A minibinder against a DUF306 domain-containing protein, mutant by mutant

A leucine on a loop is the most distinctive residue of this site on the DUF306 domain-containing protein from Usitatibacter rugosus. A lysine and an arginine precede it in the loop, and a helix follows. The binder is a helical miniprotein of 75 residues. Every complex here is a computer model, and every binding outcome is a prediction drawn from it, not a measurement.

The target's sequence is MPEPVTLAGTGWTVPGAANPGAAARLEFSTTGRVTGFTGCNMLTGSYTYDGDRLEVAAATTKRACLGAGNEAEALMLAILAGRPRAAISGNKLILTTPDGKRLELDRN

The starting binder's sequence is SFAMSAEQMKEFKKQFKRYYRYIRKVNPNLSEKELRKFMKRFVMKFFLRNGIMSEDDEDDFEVNEEDLEELMAAQ

Modelled complex:
């Protein structure tokens, strides 16, 4: 039986951004809300986590990014839409979709 | 979302460069501010033409100004 992963009440940031304001990030509330920044757009919505798969229903603001923010956003949205598994190891959250896409985030 | 695939981004940059050179050629005295307006309109039309954006989103369309400036400076 795998150890339960607790997303509720946690916040996470994707490393490697040029500055802290540009970093993609996610916050999971204790009430089933998710908020964040894709690397390009603000994100808000709802999530459920059943201990195996993360389900996200979210909307973003509609800004176009033409550089590194575009790639960051594309990956985050593909991950969140892909019903990823969540694994927490120390200060790392790893989201992995069934098709093998992977996003690693650092605990805030 | 207005995220582009790597293939779309490559095609976008190619067409961006061609349009930038065209506008500069036919309007050599444009201010930087006015040139940015032409290039933003090009971005919007590329997004519409390639199915990245729907017509419903036109009024809310924004471009990251820093990214646009970087791309224009690389021409």
């Amino acid at each position: 039986m795998p150890e339960p992963v607790t997303l509720a009440g946690t916040g996470w940031t994707v490393p490697g951004a040029a500055n802290p304001g540009a970093a993609a990030r996610l916050e999971f509330s204790t009430t089933g809300r998710v908020t964040g920044f894709t690397g390009c757009n603000m994100l808000t919505g709802s999530y459920t986590y059943d201990g195996d798969r993360l389900e996200v229903a979210a909307a973003t603001t509609k800004r176009a990014c033409l550089g590194a923010g575009n790639e960051a956003e594309a990956l985050m949205l593909a991950i969140l839409a892909g019903r990823p598994r969540a694994a927490i190891s120390g200060n790392k959250l790893i989201l992995t979709t069934p098709d093998g896409k992977r996003l690693e985030l650092d605990r805030n | 979302s207005f995220a582009m695939s790597a293939e779309q981004m490559k095609e976008f940059k190619k067409q961006f460069k061609r349009y930038y050179r065209y506008i500069r050629k036919v309007n050599p005295n444009l201010s930087e501010k006015e040139l940015r307006k032409f290039m933003k309109r090009f971005v919007m039309k590329f997004f519409l033409r390639n199915g990245i954006m729907s017509e419903d989103d036109e009024d809310d369309f924004e471009v990251n100004e820093e990214d646009l400036e970087e791309l224009m400076a690389a021409q």

At the outset, binder residues Met9, Phe12, Val43, Val63 and Asp67 surround the target's Leu66, while Phe2, Phe47 and Phe61 meet the target's Ala64. The binder's Glu62 and Asn64 form backbone hydrogen bonds with that alanine, and its Asp57 makes a salt bridge to the target's Lys62. Mutations always refer to the binder. Each mutant is built on and compared with the template, meaning the best design so far.

Relative to the template, is the E58I mutant predicted to bind the target more tightly or more loosely? More tightly. Position 58, in the binder's third helix, has no lasting contact with the target as either glutamate or isoleucine. The binder's Phe2 gains a contact with the target's Arg63, but how the mutation helps is unclear. This mutant becomes the template.

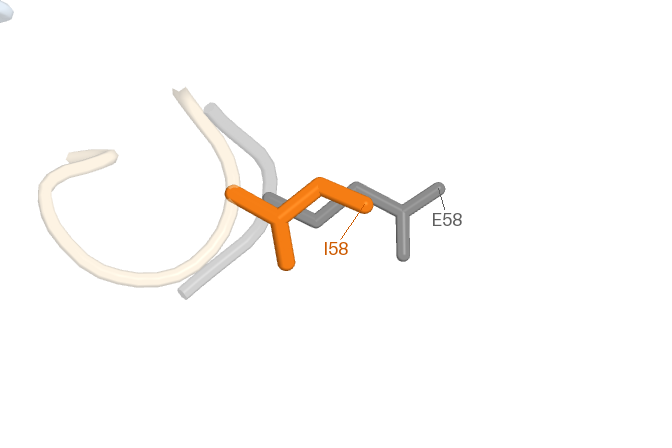
E58I, with the old side chain in gray and the new one in orange; target residues, blue in these close-ups, are too distant to appear here. These views use one predicted model apiece and draw its polar contacts as dashes; the description keeps to bonds found in a majority of the models.

Which direction does the predicted affinity move with M4W/F12E/F61M/E62L? Steeply downward, and the mutant cannot be placed reliably on the target. In the template, Met4 hydrogen-bonds through its backbone to the target's Asn70, Phe12 touches its Leu66, Phe61 its Ala64, and Glu62 pairs with the loop's backbone. Burying a charge beside the leucine is a plausible cost, though any of these mutations could be responsible.

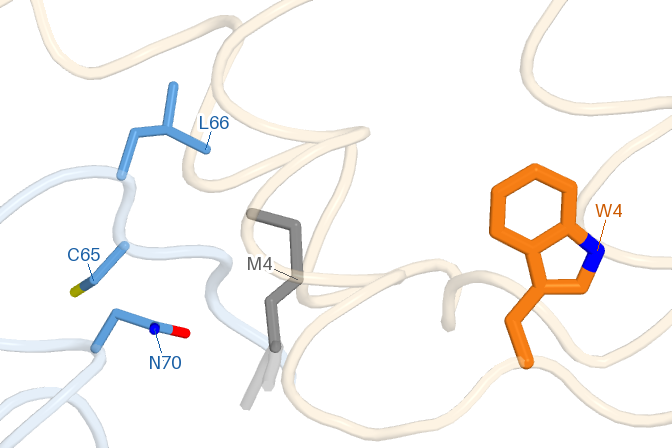
M4W, laid onto the template's pose, near the target's Cys65, Leu66 and Asn70.

How would binding shift if the binder took on M4N/D60S/E62D/N64L? It would probably weaken greatly, with no dependable model of the complex. The binder's Glu62 and Asn64 normally run along the target's loop, and Asp60 touches the target's Lys62. Backbone hydrogen bonds need no particular side chain, but new side chains may alter the conformation that presents them. The individual effects cannot be separated.

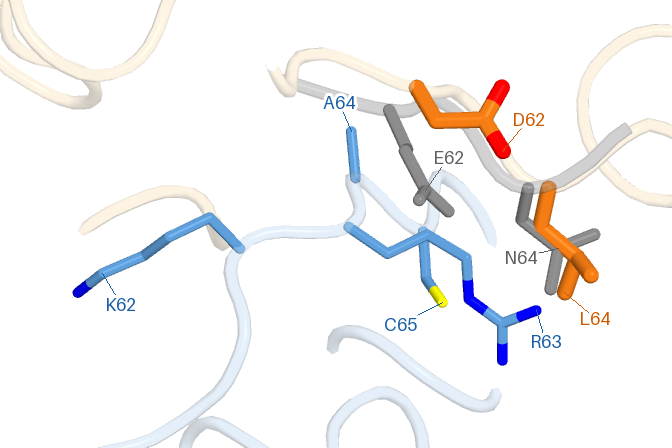
N64L and E62D beside the target's Lys62, Arg63, Ala64 and Cys65.

If we introduce V26A, does predicted binding go down? No, it holds about steady. Neither valine nor alanine at this position in the binder's first helix keeps contact with the target, so trimming the side chain appears to cost little. The template keeps its valine.

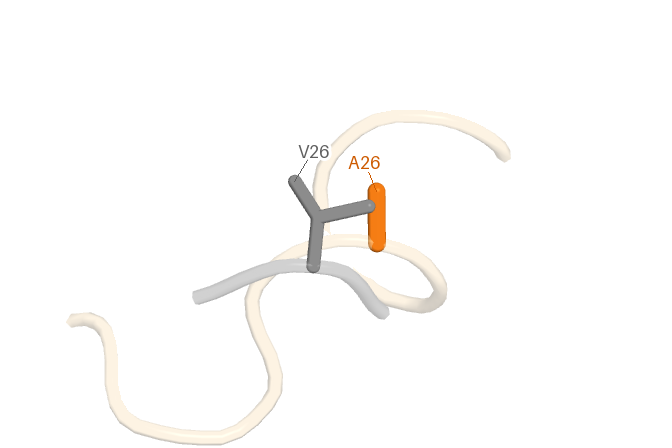
V26A, with no target residue near enough to be drawn.

Is F2L/R36M/D60E expected to make a tighter or a looser binder than the template? A tighter one. Leu2, in the binder's opening loop, keeps the phenylalanine's contacts with the target's Lys62 and Arg63 but gives up Ala64. Glu60 still touches Lys62, and its extra length may suit that long, positive side chain. Met36, like the arginine it replaces, is off the interface.

Elsewhere, the binder's Leu68 reaches the target's Leu66 as Val43 withdraws, and the Asp57 salt bridge is lost. No single mutation can claim the gain, and all three enter the template.

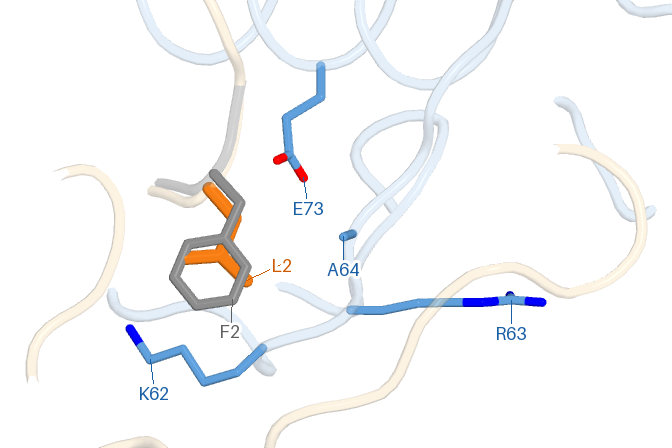
F2L with the target's Lys62, Arg63, Ala64 and Glu73.

Which way does L2I/V43A/D57N/D67E send the computed affinity? Far downward, leaving no trustworthy binding position. These substitutions look mild, yet together they alter both ends of the loop interface. In the template, Leu2 and Asp57 meet the target's Lys62, Val43 grazes its Ala64 and Leu66, and Asp67 hydrogen-bonds to the backbone of its Leu66 and Gly67. Small disturbances may be adding up.

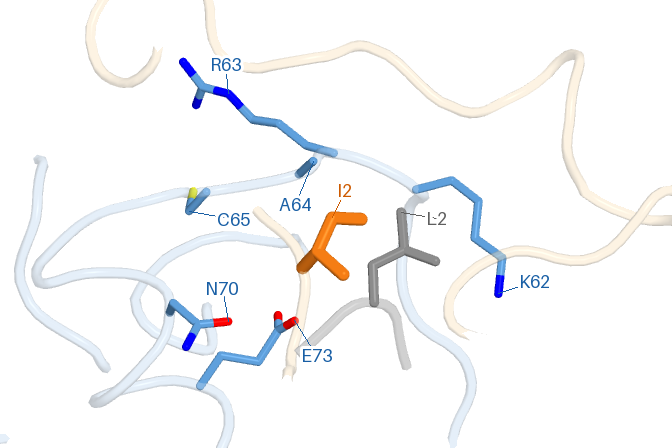
L2I, laid onto the template's pose, near the target's Lys62, Arg63, Ala64 and Glu73.

What would happen to binding with A3L/D57Q/E60K? It would likely weaken a great deal. Leu3 adds the target's Asn70 to the alanine's contacts with Glu73 and Ala74, and the binder's Ser1 gains a hydrogen bond to Glu73. However, binder positions 2, 57 and 60 all let go of the target's Lys62. Replacing two acids with an amide and a positive charge probably makes a poor setting for that lysine, though Leu3 may share the blame.

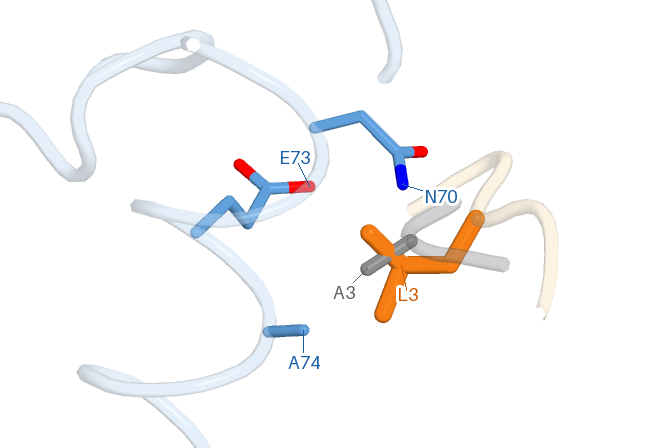
A3L beside the target's Asn70, Glu73 and Ala74.

Does modelled binding fall if we introduce L71F? Yes, it drops. Leu71, in the binder's fourth helix, only brushes the target's Leu66, whereas phenylalanine rests against it. The added contact does not explain the loss; perhaps the rigid ring fits poorly among the binder side chains already gathered there.

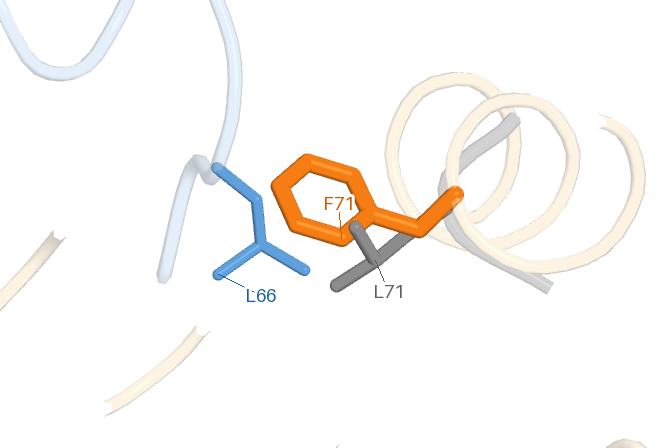
L71F next to the target's Leu66.

Compared with the template, is L2W/V43A/E60A/E62M predicted to be tighter or looser? Much looser. Trp2 adds a contact with the target's Ala64, and the Asp57 salt bridge returns, but Phe61 leaves Ala64 and Ala43 falls short of the target. Ala60 scarcely reaches the target's Lys62, while Met62 loses both the backbone bond to that lysine and the contact with Arg63. A weaker hold on this end of the loop may outweigh the gains.

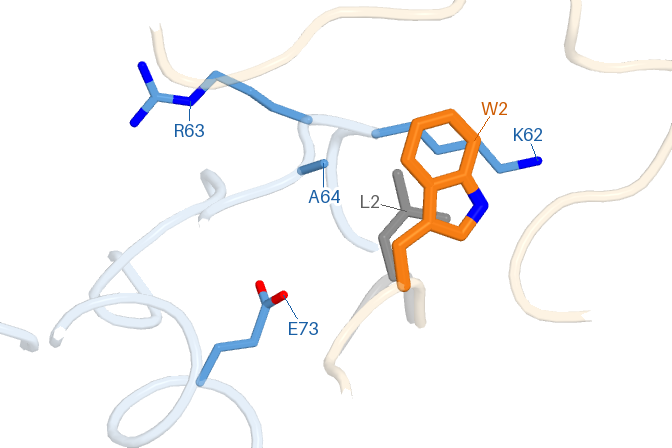
L2W with the target's Lys62, Arg63, Ala64 and Glu73.

Where does the predicted affinity go with A3V/Q15E/F47Y? Nowhere much; it stays put. Val3 meets the target's Glu73 and Ala74 just as alanine does, and position 15 remains off the interface. Tyr47, in the binder's second helix, keeps the target's Ala64 and adds Leu66, which Val43 also regains. These extra contacts bring no net benefit, and the template stands.

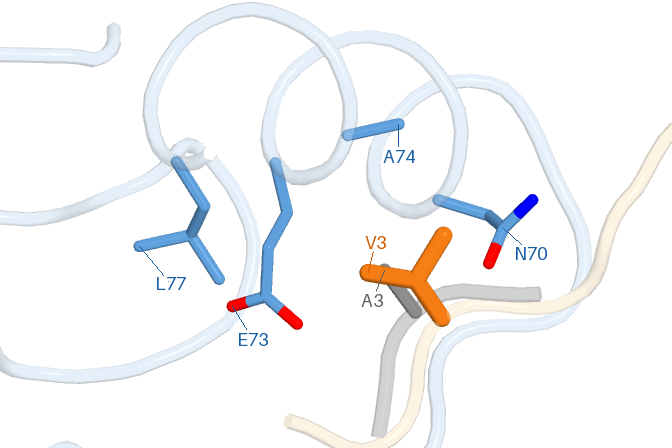
A3V facing the target's Asn70, Glu73, Ala74 and Leu77.

How would binding respond to M9S/D57E/E60Q? It would probably weaken sharply. Met9, in the binder's first helix, spans the target's Leu66 and Asn70, but the small, polar serine only grazes Asn70. Glu57 forms a salt bridge with the target's Lys62 and Gln60 still touches it, although Glu62 loses its backbone bond to that lysine. Losing methionine's nonpolar cover is a reasonable suspect, but it is not tested alone.

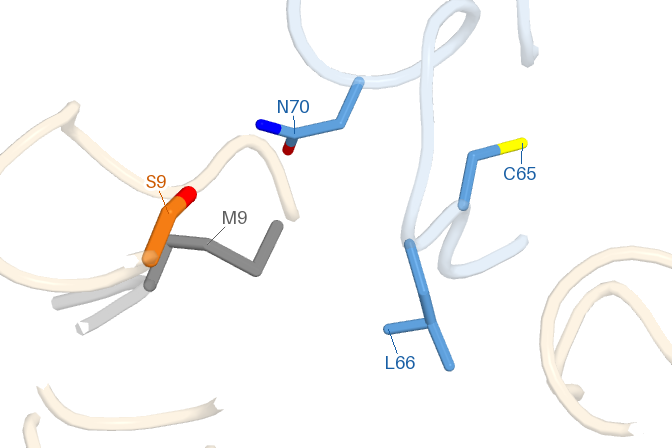
M9S near the target's Cys65, Leu66 and Asn70.

If we make L2E, does computed binding go down? Yes, it declines. Leu2 lies against the target's Lys62 and Arg63, so an acid might seem a natural partner, yet glutamate keeps no hold on the target. The binder's Glu62 also loses its backbone bond to Lys62. Position 2 appears to work through nonpolar contact, perhaps with the hydrocarbon stems of these basic residues.

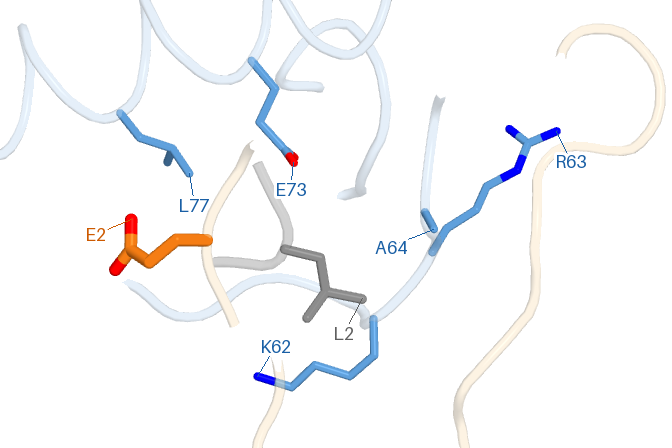
L2E with the target's Lys62, Arg63, Ala64, Glu73 and Leu77.

Is the E60N mutant a tighter or a looser binder in the model? Looser. Glu60, in the binder's third helix, lies against the target's Lys62, which asparagine hardly reaches. Asparagine is both shorter and uncharged, so the loss may reflect reach, electrostatic attraction or both.

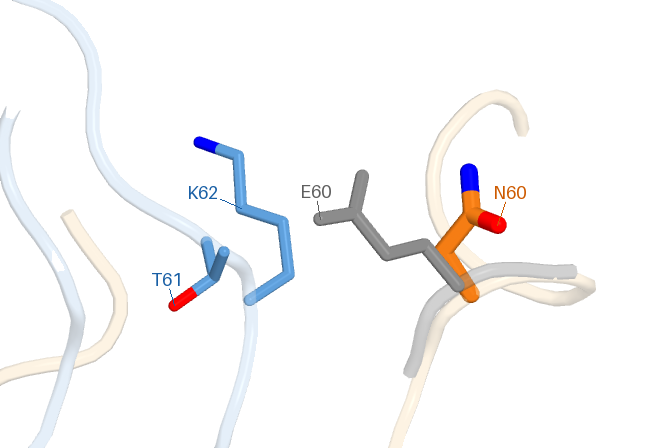
E60N beside the target's Thr61 and Lys62.

In which direction does M9L/F12Y/V43S/D57V move the expected affinity? Strongly downward, and no convincing complex emerges. In the template, Met9, Phe12 and, marginally, Val43 border the target's Leu66. The mutant reshapes this nonpolar pocket and adds hydroxyl groups to it, while also removing an acid beside the target's Lys62. Either disturbance could account for the result.

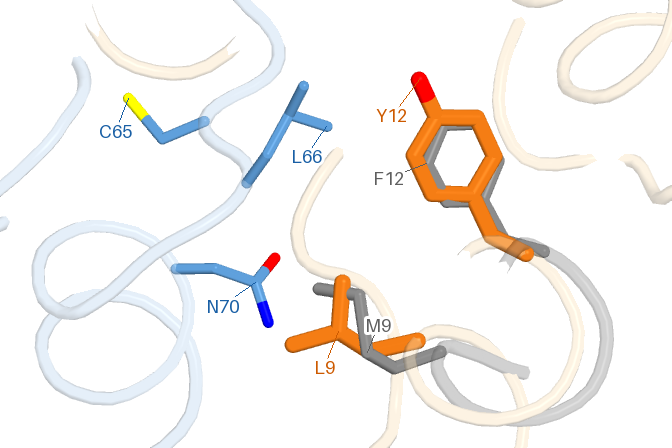
M9L and F12Y near the target's Cys65, Leu66 and Asn70.

How would binding change if the binder took on A3V/N27H? It would probably strengthen. Val3 keeps the contacts with the target's Glu73 and Ala74, and loop position 27 stays clear of the target. The binder's Val43 and Phe47 now engage the target's Leu66, while Leu2 leaves Arg63. A3V also appears in an earlier neutral mutant, so valine cannot simply take the credit. Both mutations join the template.

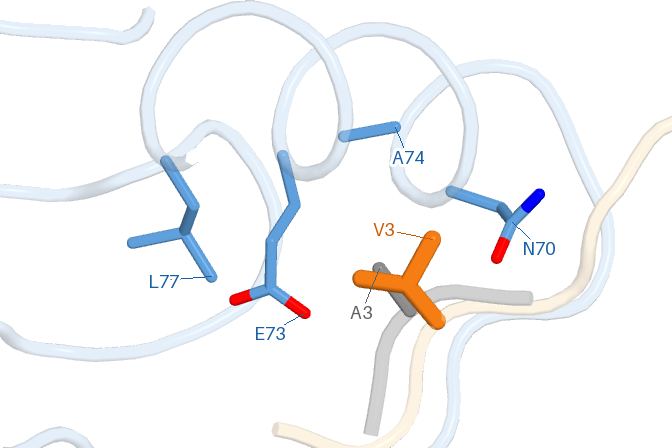
A3V against the target's helix at Asn70, Glu73, Ala74 and Leu77.

With V26A/K45R, does predicted binding decrease? No, it stays about level. Neither binder position has a persistent target contact before or after, and arginine preserves lysine's charge. The salt bridge from Asp57 to the target's Lys62 reappears without a clear benefit. The template is unchanged.

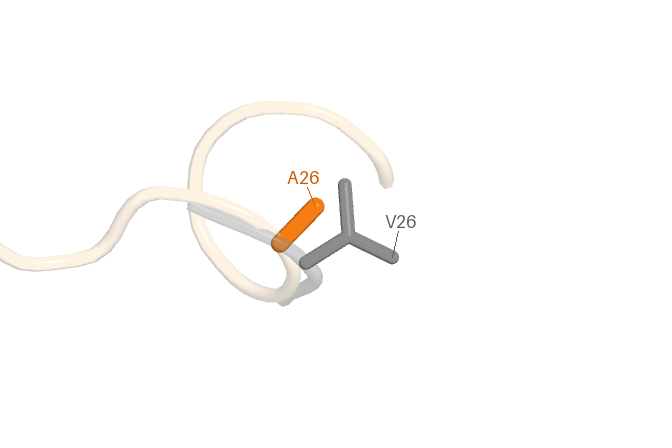
V26A, with no target residue within drawing range.

Relative to the template, is M4L predicted to be tighter or looser? Neither; affinity roughly matches. Position 4 hydrogen-bonds to the target's Asn70 through its backbone, which leucine does as well as methionine. The binder's Val43 and Leu68 slip away from the target's Leu66 at no evident cost. The template keeps methionine.

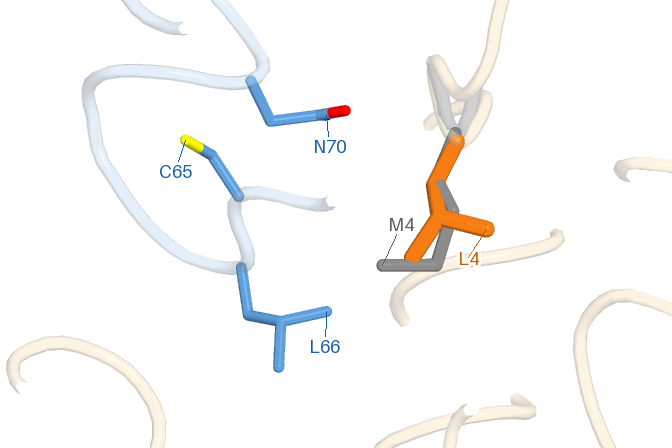
M4L near the target's Cys65, Leu66 and Asn70.

Which direction does the computed affinity take with M4L/F38L/F47Y/D59P? Upward. Leu4 retains the backbone bond to the target's Asn70, and Tyr47 meets its Ala64 and Leu66 as phenylalanine does. Positions 38 and 59 are off the interface. The Asp57 salt bridge returns, while Val43 and Leu68 leave Leu66.

M4L alone is neutral, and F47Y appears in a neutral mutant, so Leu38 or Pro59 may help by adjusting the binder's shape, but neither is isolated. All four mutations pass into the template.

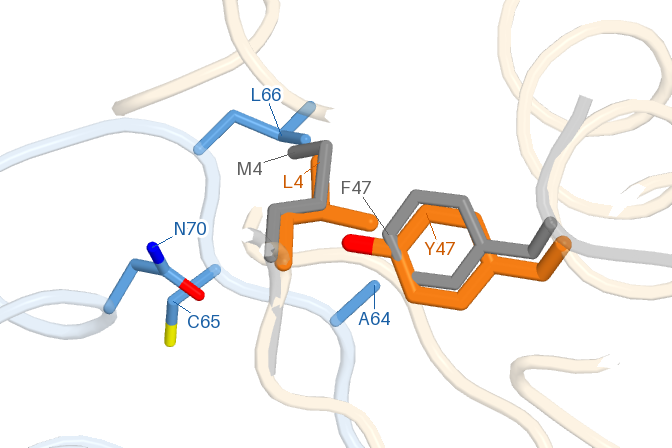
F47Y and M4L with the target's Ala64, Cys65, Leu66 and Asn70.

How would binding shift with M9L/D67E? It would likely weaken. Glu67 extends the aspartate's hydrogen bonding from the backbone of the target's Leu66 and Gly67 to Ala68 and Gly69, but no longer rests against Leu66. Leu9 only skims that leucine and loses the target's Asn70, and the binder's Tyr47 and Leu71 also pull away from Leu66. The extra hydrogen bonds apparently cannot repay the lost packing, whichever mutation causes it.

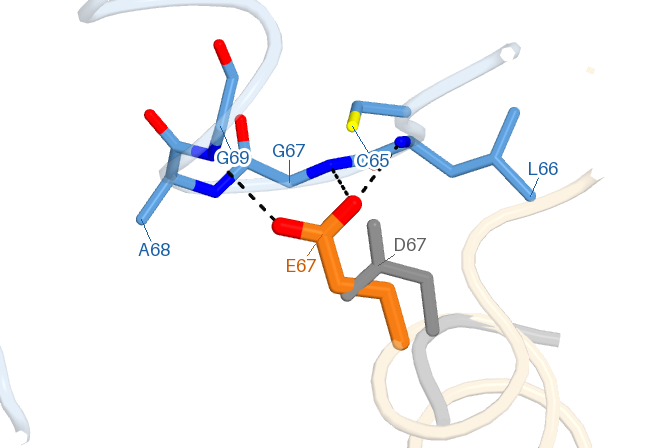
D67E along the target's Cys65, Leu66, Gly67, Ala68 and Gly69.

The best design overall carries F2L/A3V/M4L/N27H/R36M/F38L/F47Y/E58I/D59P/D60E. It is predicted to bind far better than the starting binder, and its interface is modelled with confidence.

Its sequence is SLVLSAEQMKEFKKQFKRYYRYIRKVHPNLSEKELMKLMKRFVMKFYLRNGIMSEDDIPEFEVNEEDLEELMAAQ

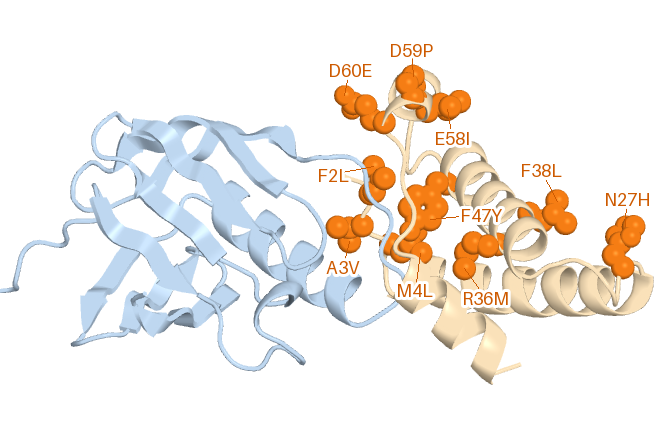
The whole final complex, with the target in pale blue, the binder in pale orange and side chains that differ from the start as orange spheres.

The predictions favor a close-fitting, largely nonpolar pocket for the target's Leu66, built from the binder's Met9, Phe12, Tyr47 and Leu71, with an aromatic ring at 47 and Phe61 covering the target's Ala64. They also favor keeping Glu62 and Asn64, whose backbones pair with the target's loop, and Asp67, which bonds to the backbone at Leu66 and Gly67. Support for most of these comes from mutants with several changes.

Around the target's Lys62, the models prefer a nonpolar side chain such as leucine at binder position 2, glutamate at 60 and the retained Asp57. Against the target's helix, alanine or valine serves at position 3, and methionine or leucine at 4. Positions outside the interface can matter too, as E58I shows.

The clearest things to avoid, each predicted to weaken binding on its own, are glutamate at binder position 2, asparagine at 60 and phenylalanine at 71. Replacing Met9 or putting polar groups in place of Phe12 or Val43 also looks risky, and an added contact does not by itself promise better predicted binding.